Mutating a nanobody against an integron gene cassette protein

The target is a bacterial integron gene cassette protein, or possibly one domain of it.

Target sequence: MTPERFNEIVGEIKDRFGVESEFEEEIEDIPEGKLSGIIFVTPVGKMKLEFSRTPSVVDSKTIYSKLQGSAGDTEYTYDLDDIKYSMKAYKDENGEWIEVEKTGLF

Starting nanobody (VHH) sequence: QVQLVESGGGLVQAGGSLRLSCAASGSTFKLRYMGWYRQAPGKERELVAAIDSSGGSPYYADSVKGRFTISRDNAKNTVYLQMNSLKPEDTAVYYCAAGVNLLDAIYWGQGTQVTVSS

The predicted pose of the binder on its target:
């Protein structure tokens, strides 16, 4: 999944269904991490499409914390030149977003 | 080509029940989604309920939640809408809808009238 392909899918959804809202958020504690997407209504339900952009982790180490017993915080080292992309689709059910299989959906 | 035929509409008293059926014919094994819309005079068409062939819980509009139940019989390529505790505001033409995916053509039935009298 590439940003270009995601933008193409979003464009087709806007043209066919319109969008109820768009969002873009920075991902906490991930440098240059971003979560974006759209909420839209289709003939088969209200849906959310999310696109994440995260740098690859190249190292990690555990920093112990008293607040979680012996399980401490994890500190990550990122490769900002190696970006991973992911797209997920959800349907609204009773105010909850339930992930759906995107294969054959788009 | 997919063709959708609705049935089960009619006149019913408030508090009553109806069961709508939508039979799909043609190349139906590729359908990812089936659902129901409704449109009352002077109002926009609204999604009522939908079901996904790949699994997951059905979708329901807030206005029908707890009163309507959508189900699918894959062997018959038929989707049903069980409508209970009907209210006058449920009066509308109900349309079956189906799709192979979200980016391809969406198939529509011709609609079936549901009228709920007080």
């Amino acid at each position: 999944m590439t940003p270009e392909r995601f933008n193409e899918i979003v464009g087709e959804i806007k043209d066919r269904f319109g969008v109820e809202s768009e969002f873009e958020e920075e991902i906490e504690d991930i440098p240059e991490g971003k979560l974006s997407g759209i909420i839209f209504v289709t003939p088969v339900g209200k849906m959310k499409l999310e696109f994440s952009r995260t740098p690859s982790v190249v190292d990690s180490k555990t920093i112990y914390s008293k607040l979680q017993g012996s399980a401490g915080d994890t500190e990550y080292t990122y490769d900002l030149d190696d970006i991973k992309y992911s797209m997920k689709a959800y349907k609204d059910e009773n105010g909850e977003w339930i992930e759906v299989e995107k294969t054959g959906l788009f | 080509q997919v063709q959708l035929v609705e049935s089960g509409g009619g006149l019913v008293q408030a508090g009553g029940s109806l069961r709508l059926s939508c039979a799909a014919s043609g190349s139906t094994f590729k359908l990812r989604y089936m659902g129901w819309y409704r449109q009352a005079p002077g109002k926009e068409r609204e999604l009522v309920a939908a079901i996904d062939s790949s699994g997951g819980s059905p979708y329901y509009a807030d206005s029908v939640k707890g009163r309507f139940t959508i189900s699918r019989d894959n062997a018959k390529n038929t989707v049903y809408l069980q409508m209970n505790s009907l209210k006058p505001e449920d009066t509308a033409v109900y349309y079956c809808a189906a799709g192979v995916n979200l980016l391809d053509a969406i198939y529509w039935g011709q609609g079936t009238q549901v009228t709920v009298s007080s």

The target site spans helical residues (Ile9, Glu12, Ile13, Arg16, Phe17), strand residues (Met47, Lys91, Glu93) and two loop segments (Thr42 to Val44, Thr103 to Phe106). Numbering runs sequentially along each chain, with no antibody scheme.

Every structure and binding effect here comes from computation, not experiment. Each variant is compared with the parent sequence, the best design so far. All mutations are in the binder, whose variable loops are CDR1, CDR2 and CDR3.

1. Q: Ile106 lies in CDR3, and its contacts are unknown because the starting design has no reliable pose. Does I106Y make the modelled association less stable?

A: Yes, predicted stability falls, and the parent stays. The pose remains uncertain, so contacts cannot explain why the larger, aromatic side chain fares worse.

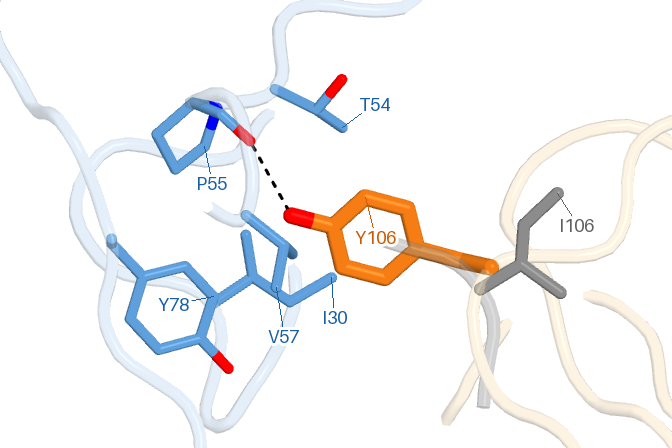
I106Y near target Ile30, Pro55 and Tyr78, with the parent overlaid on the variant's pose; old side chains are gray, new ones orange and target residues blue. Each close-up shows one of several predicted models, with close polar atoms joined by dashes; a bond that most other predictions lack is treated as absent in the text.

2. Q: Arg32 and Tyr33 of CDR1 have no established partners. Which direction does predicted binding move with R32K and Y33V?

A: Downward, so both are dropped. Lysine keeps the positive charge while valine gives up an aromatic ring, but their effects cannot be separated.

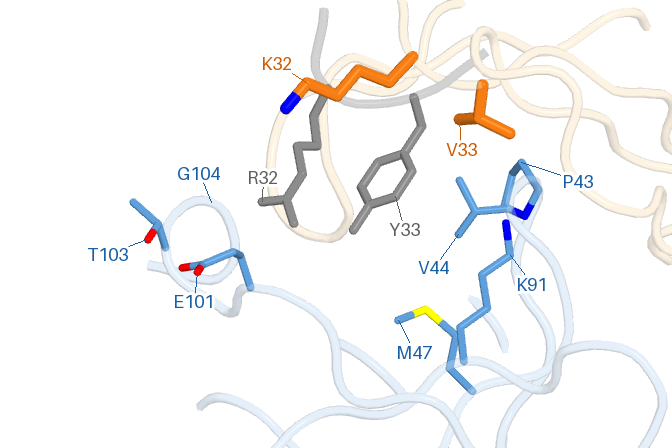
R32K and Y33V with target Pro43, Val44, Glu101 and Thr103.

3. Q: Ser57 in CDR2 and Ala97 in CDR3 also lack assigned contacts. Is the S57D, A97P variant predicted to bind less well than the parent sequence?

A: Yes, less well, and it is discarded. It adds a negative charge and a backbone constraint, but no dependable pose shows whether either matters.

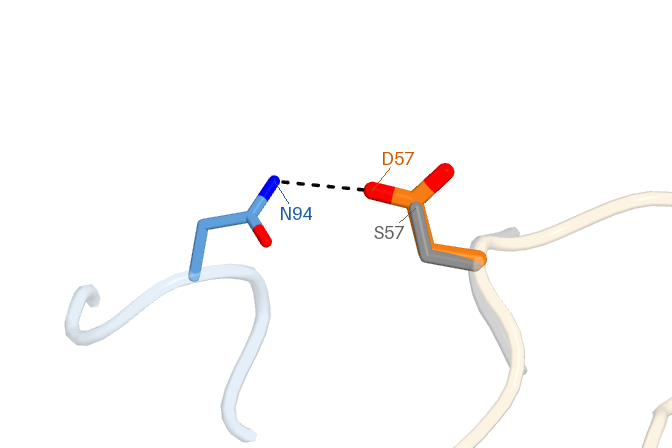
S57D beside target Asn94, with the parent overlaid on the variant's pose.

4. Q: Asp52 in CDR2 and Leu102 in CDR3 cannot be placed reliably on the target. What would you expect D52Y with L102V to do to binding strength, if anything?

A: Probably weaken it, according to the prediction, so the parent stays. An acid becomes aromatic and a hydrophobic side chain shortens, with the structural consequences unresolved.

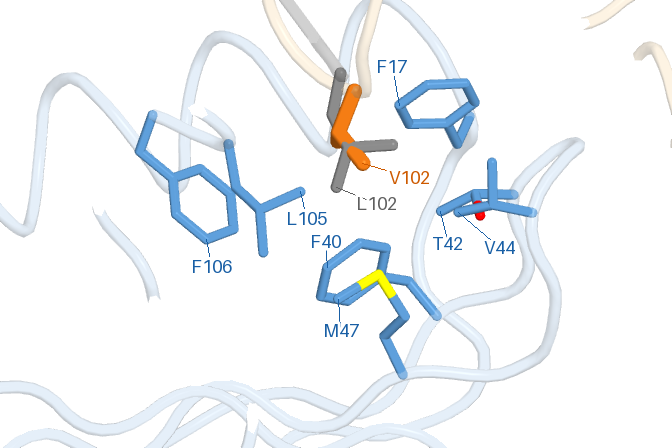
L102V among target Phe17, Met47, Leu105 and Phe106.

5. Q: S57R puts a positive charge in CDR2, and L102Y puts a ring in CDR3, both at positions with undetermined contacts. Verdict on the pair?

A: Detrimental to predicted binding, and neither is kept. The pose is too doubtful to suggest a cause.

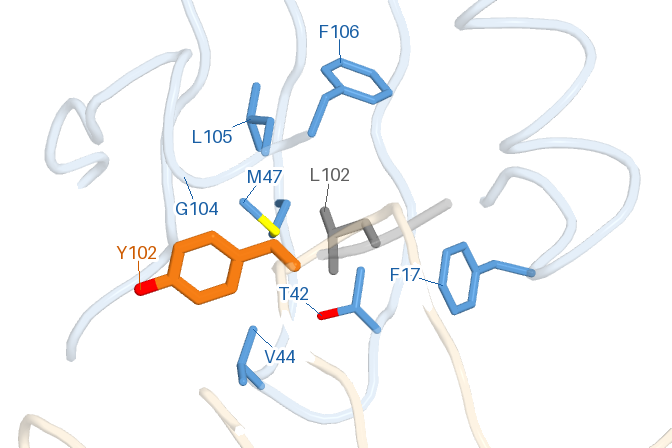
L102Y with target Phe17, Thr42, Met47 and Phe106.

6. Q: Asn101 is a polar CDR3 residue with no known partner. What is the net effect on binding when the parent sequence takes N101L?

A: A predicted net loss, so asparagine stays. A nonpolar side chain of similar size leaves the pose unsettled.

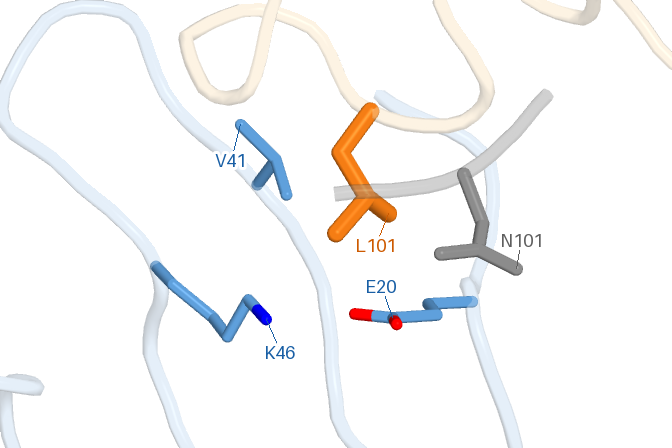
N101L near target Glu20, Val41 and Lys46, with the parent overlaid on the variant's pose.

7. Q: R32N in CDR1 and D104M in CDR3 each remove a charge whose partners are unknown. Do they make the modelled association less stable?

A: Yes, it becomes less stable in the prediction, and both are dropped. Without a trustworthy complex, the reason stays open.

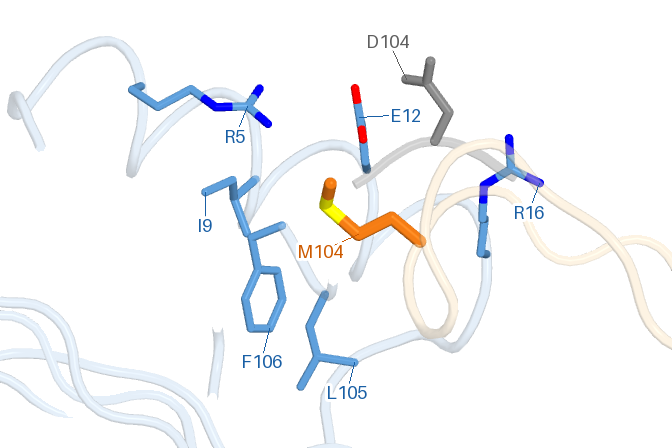
D104M near target Ile9, Glu12 and Arg16, with the parent overlaid on the variant's pose.

8. Q: D52L swaps the CDR2 aspartate, whose contacts are undefined, for a hydrophobic residue. Which direction does predicted binding move?

A: Nowhere; it stays roughly flat, and the parent is retained. No reliable pose emerges with leucine.

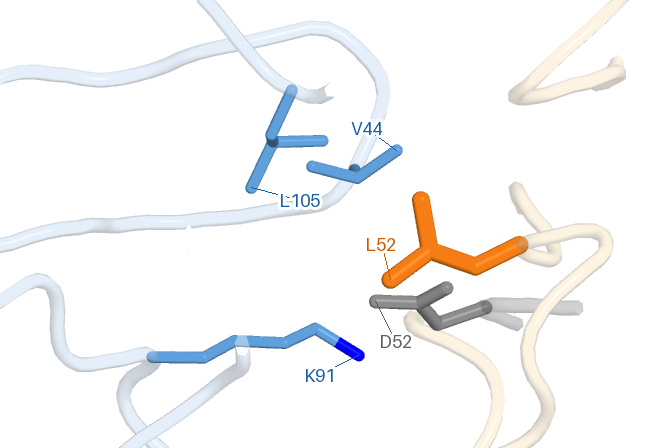
D52L with target Val44, Lys91 and Leu105.

9. Q: L102R replaces a CDR3 leucine of uncertain placement with a long, charged side chain. Is this variant predicted to bind less well than the parent sequence?

A: Yes, less well, so leucine stays. The position may prefer a nonpolar residue, although there are no dependable contacts here to confirm that.

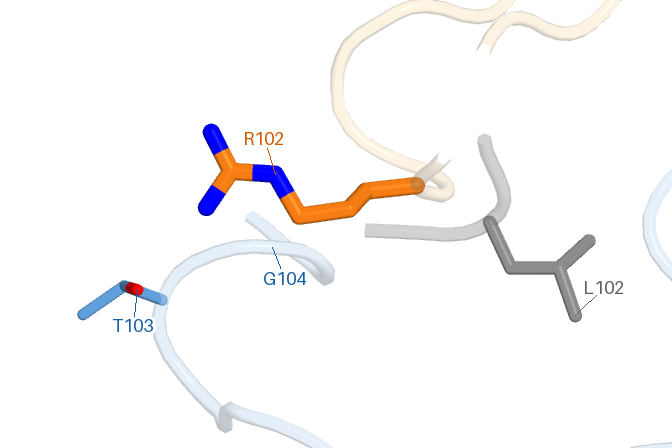
L102R near target Thr103 and Gly104, with the parent overlaid on the variant's pose.

10. Q: S57D adds an acid to CDR2, and D104E lengthens one in CDR3, with neither old residue firmly placed. What would you expect them to do to binding strength?

A: Probably weaken it, as computed, and both are discarded. The pose is again too uncertain to explain the result.

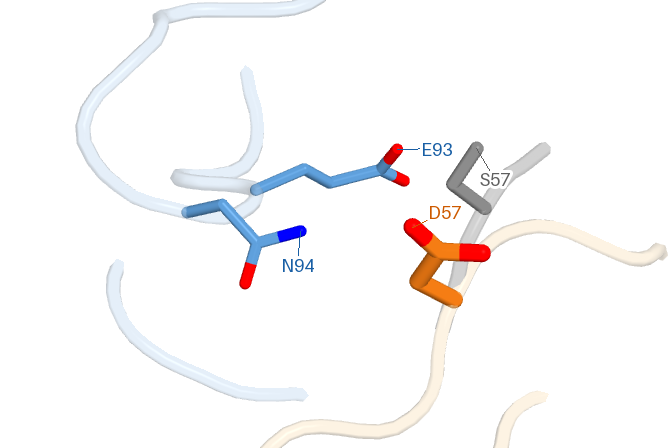
S57D beside target Glu93 and Asn94.

11. Q: Y59G removes a ring from CDR2, and D104S removes a charge from CDR3. Neither old residue has established contacts. Verdict on the pair?

A: Beneficial to predicted binding, and this becomes the parent sequence. A credible pose appears, with binder Gly59 grazing target Pro43 and Val44, and binder Ser104 joined to target Arg16 by a backbone hydrogen bond. Losing the ring may let the target loop approach, but neither mutation is tested alone.

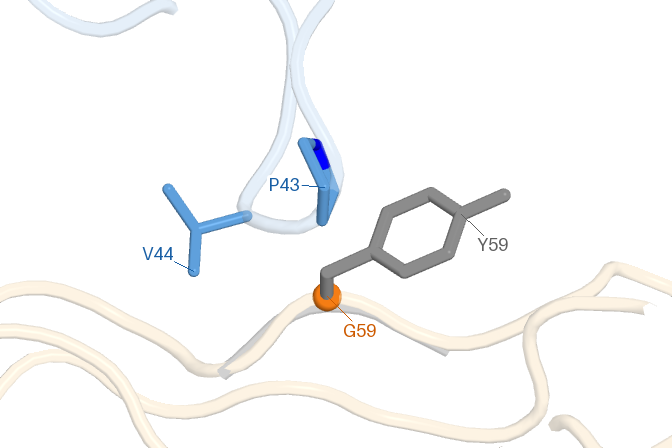
Y59G near target Pro43 and Val44, with the parent overlaid on the variant's pose.

12. Q: In CDR2, Ile51 just reaches target Val44, while Gly59 brushes target Pro43 and Val44. What is the net effect on binding of I51L with G59M?

A: A predicted net loss, so the parent stays. The pose turns uncertain again. Renewed bulk at position 59 may crowd the target loop, though I51L could also contribute.

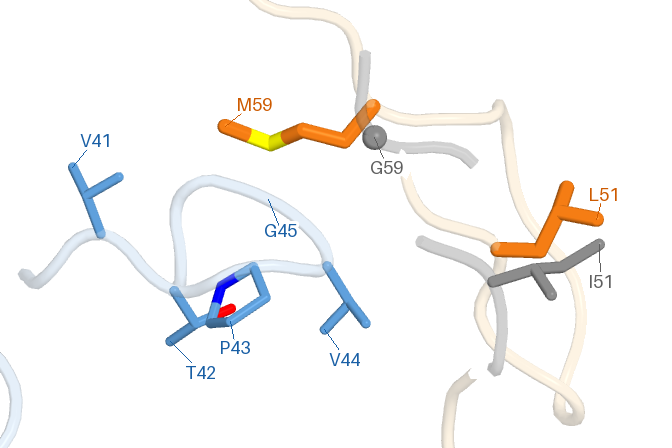
I51L and G59M beside the target segment from Val41 to Gly45.

13. Q: Asp52 in CDR2 makes only glancing contact with target Val44. Does D52S make the modelled association less stable?

A: Yes, predicted stability drops sharply, and the mutation is rejected. The binder can no longer be placed reliably, a larger effect than that faint contact explains.

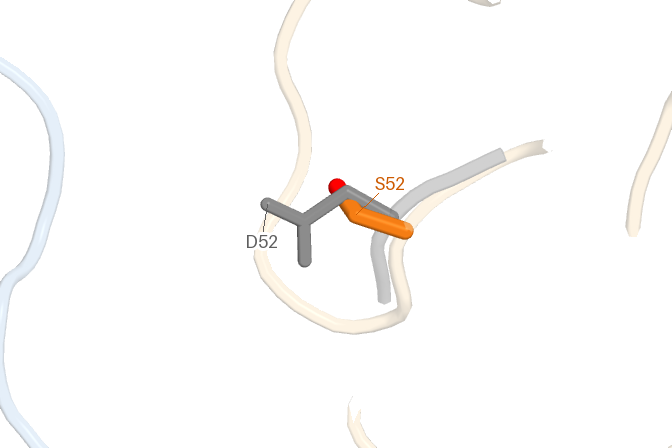
D52S, with the variant overlaid on the parent's pose and no target residue near enough to draw.

14. Q: Arg32 in CDR1 hydrogen-bonds to the backbone of target Glu101 and Thr103 and rests against target Leu105. Which direction does predicted binding move with R32N?

A: Steeply downward, so arginine stays. The pose becomes doubtful. Asparagine can also donate hydrogen bonds, but it probably lacks the reach to engage this target segment as arginine does.

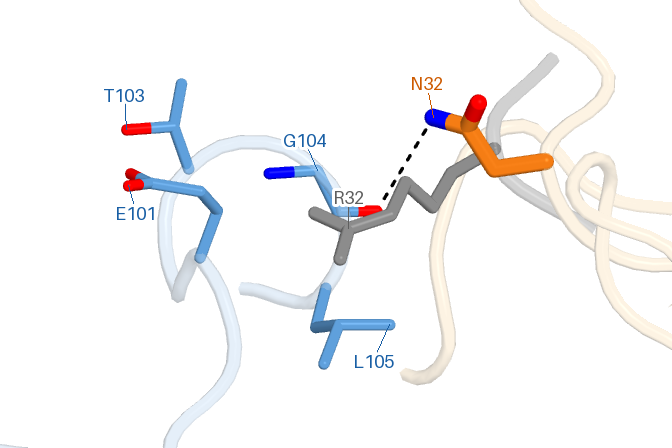
R32N with target Glu101, Thr103, Gly104 and Leu105.

15. Q: Binder Asp52 skims target Val44, and binder Ser104 has a backbone hydrogen bond with target Arg16. Is the D52I, S104W variant predicted to bind less well than the parent sequence?

A: Yes, less well, and neither is kept. Binder Ile52 lies against target Val44 and Leu105, while binder Trp104 contacts and hydrogen-bonds to target Glu12 in place of the Arg16 link. Contacts also shift at binder Arg32, Tyr33 and Ser57. Losing the Arg16 bond may outweigh the added packing, but the two mutations' effects are entangled.

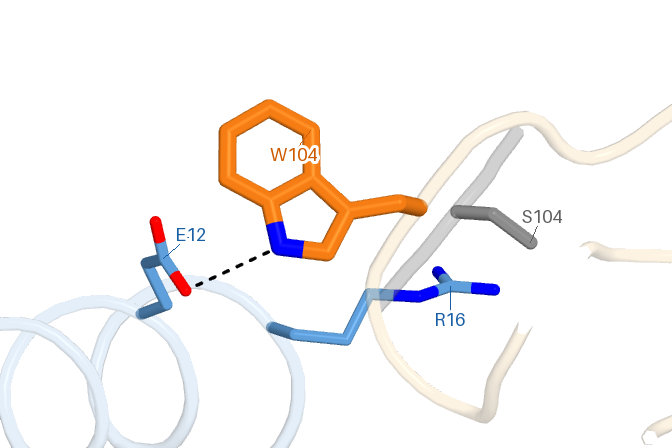
S104W with target Glu12 and Arg16.

16. Q: Binder Asp52 still lies at the edge of target Val44. What would you expect D52L to do to binding strength in a parent carrying Gly59 and Ser104?

A: Probably strengthen it, by the prediction, and it joins the parent sequence. Binder Leu52 nestles against target Val44 and Leu105, a nonpolar surface that plausibly suits it better than a charge. Binder Tyr33 gains contact with target Pro43, and binder Ser57 hydrogen-bonds to target Lys91. Binder Arg32 trades its earlier contacts for one with target Gly104. The same mutation is neutral in variant 8, suggesting that its benefit depends on the pose reached in variant 11.

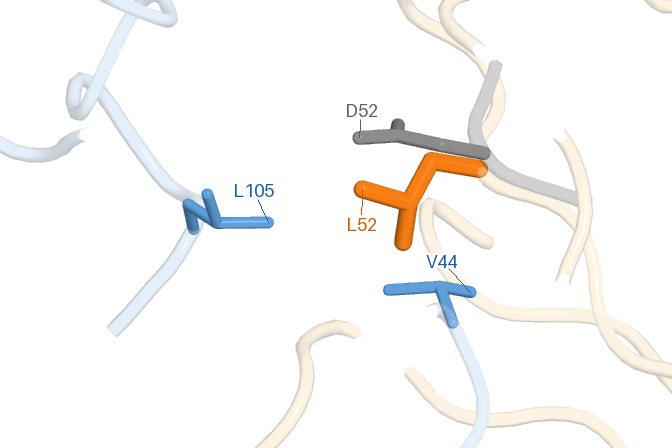
D52L with target Val44 and Leu105.

17. Q: Arg32 in CDR1 now leans on target Gly104, and Asn101 in CDR3 on target Leu105 and Phe106. Verdict on R32T with N101V?

A: Strongly detrimental to predicted binding, so both are dropped. No reliable pose remains. Shortening Arg32 is a plausible cause, given variant 14, although the branched valine may also fit poorly.

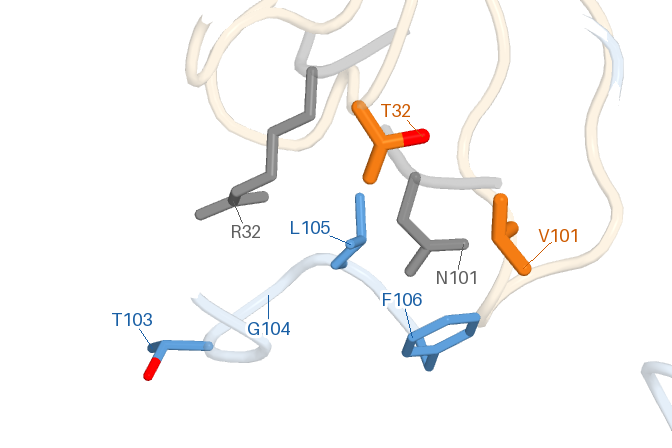
R32T and N101V near target Thr103 to Phe106, with the variant overlaid on the parent's pose.

18. Q: Tyr33 in CDR1 sits against target Pro43, and Asn101 in CDR3 against target Leu105 and Phe106. What is the net effect on binding of Y33I with N101S?

A: A large predicted net gain, making this the parent sequence. Binder Ile33 keeps the contact with target Pro43, and binder Ser101 keeps only target Leu105. Binder Arg32 regains target Leu105 as binder Leu52 loses it, and binder Leu102 reaches target Thr42. The smaller side chains may let their neighbours settle more closely, but these modest shifts do not fully explain the gain, and neither mutation can take sole credit.

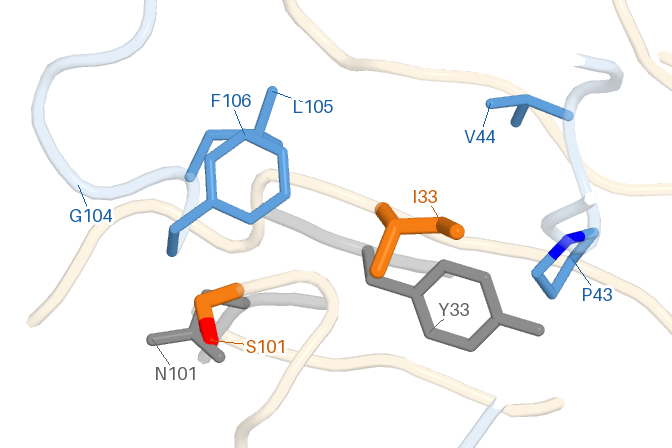
Y33I and N101S with target Pro43, Val44, Leu105 and Phe106.

19. Q: Gly59 in CDR2 lightly touches target Pro43 and Val44. Does G59V make the modelled association less stable?

A: Yes, predicted stability falls, so glycine stays. Binder Val59 presses on target Val44, and binder Arg32 gains a hydrogen bond to the backbone of target Gly104. However, binder Ile33 loses target Pro43, and binder Ser57 loses a hydrogen bond to target Lys91. A side chain here seems to displace useful contacts nearby, in keeping with the poorer designs carrying tyrosine or methionine.

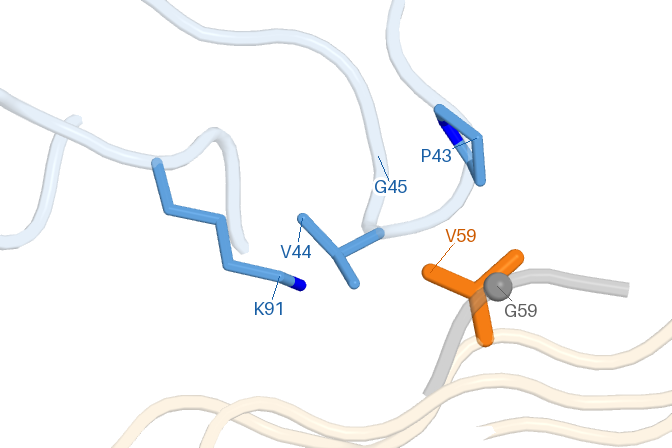
G59V with target Pro43, Val44, Gly45 and Lys91.

The best design overall is variant 18, carrying Y33I, D52L, Y59G, N101S and D104S. It is predicted to bind far better than the start, and its interface is modelled with confidence.

Final sequence: QVQLVESGGGLVQAGGSLRLSCAASGSTFKLRIMGWYRQAPGKERELVAAILSSGGSPGYADSVKGRFTISRDNAKNTVYLQMNSLKPEDTAVYYCAAGVSLLSAIYWGQGTQVTVSS

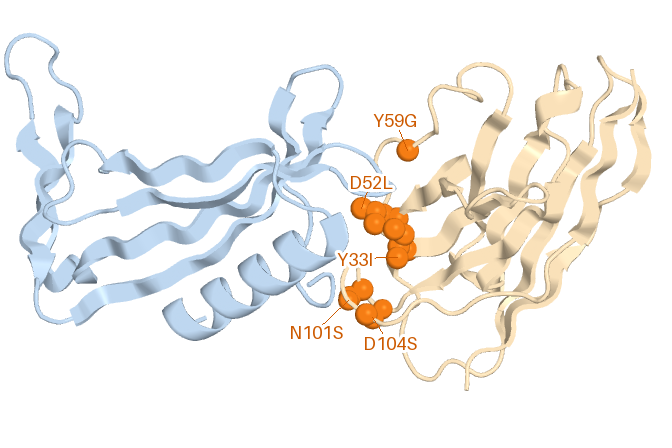
The whole final complex, with the target pale blue, the binder pale orange and side chains that differ from the start as orange spheres.

What does this target want from a binder? The predictions favor a hydrophobic CDR3 core with hydrogen bonds around it. Binder Leu102 lies against target Phe17, Thr42, Met47, Leu105 and Phe106, and its backbone pairs with that of target Leu105. Binder Leu103 covers target Glu12, Ile13 and Phe106, while binder residues 102 to 104 hold target Arg16 through backbone hydrogen bonds.

Around that core, the predictions favor aliphatic side chains, with binder Ile33, Leu47 and Ala50 on target Pro43 and binder Leu52 on target Val44. They also favor keeping the long Arg32, which hydrogen-bonds to the backbone of target Thr103 and lies along target Gly104 and Leu105, and the small, polar Ser57, which bonds to target Lys91 and Glu93. Glycine suits binder position 59, and serine appears to suit 101 and 104, although both serines, like Ile33, arrive only in paired mutations.

The predictions argue against shortening binder Arg32, placing serine at 52, adding bulk at 59 or putting arginine at 102. Less certainly, they discourage hydrophobic residues at 101 and large ones at 104. A new contact is worth having only if it outweighs what the rest of the modelled interface gives up.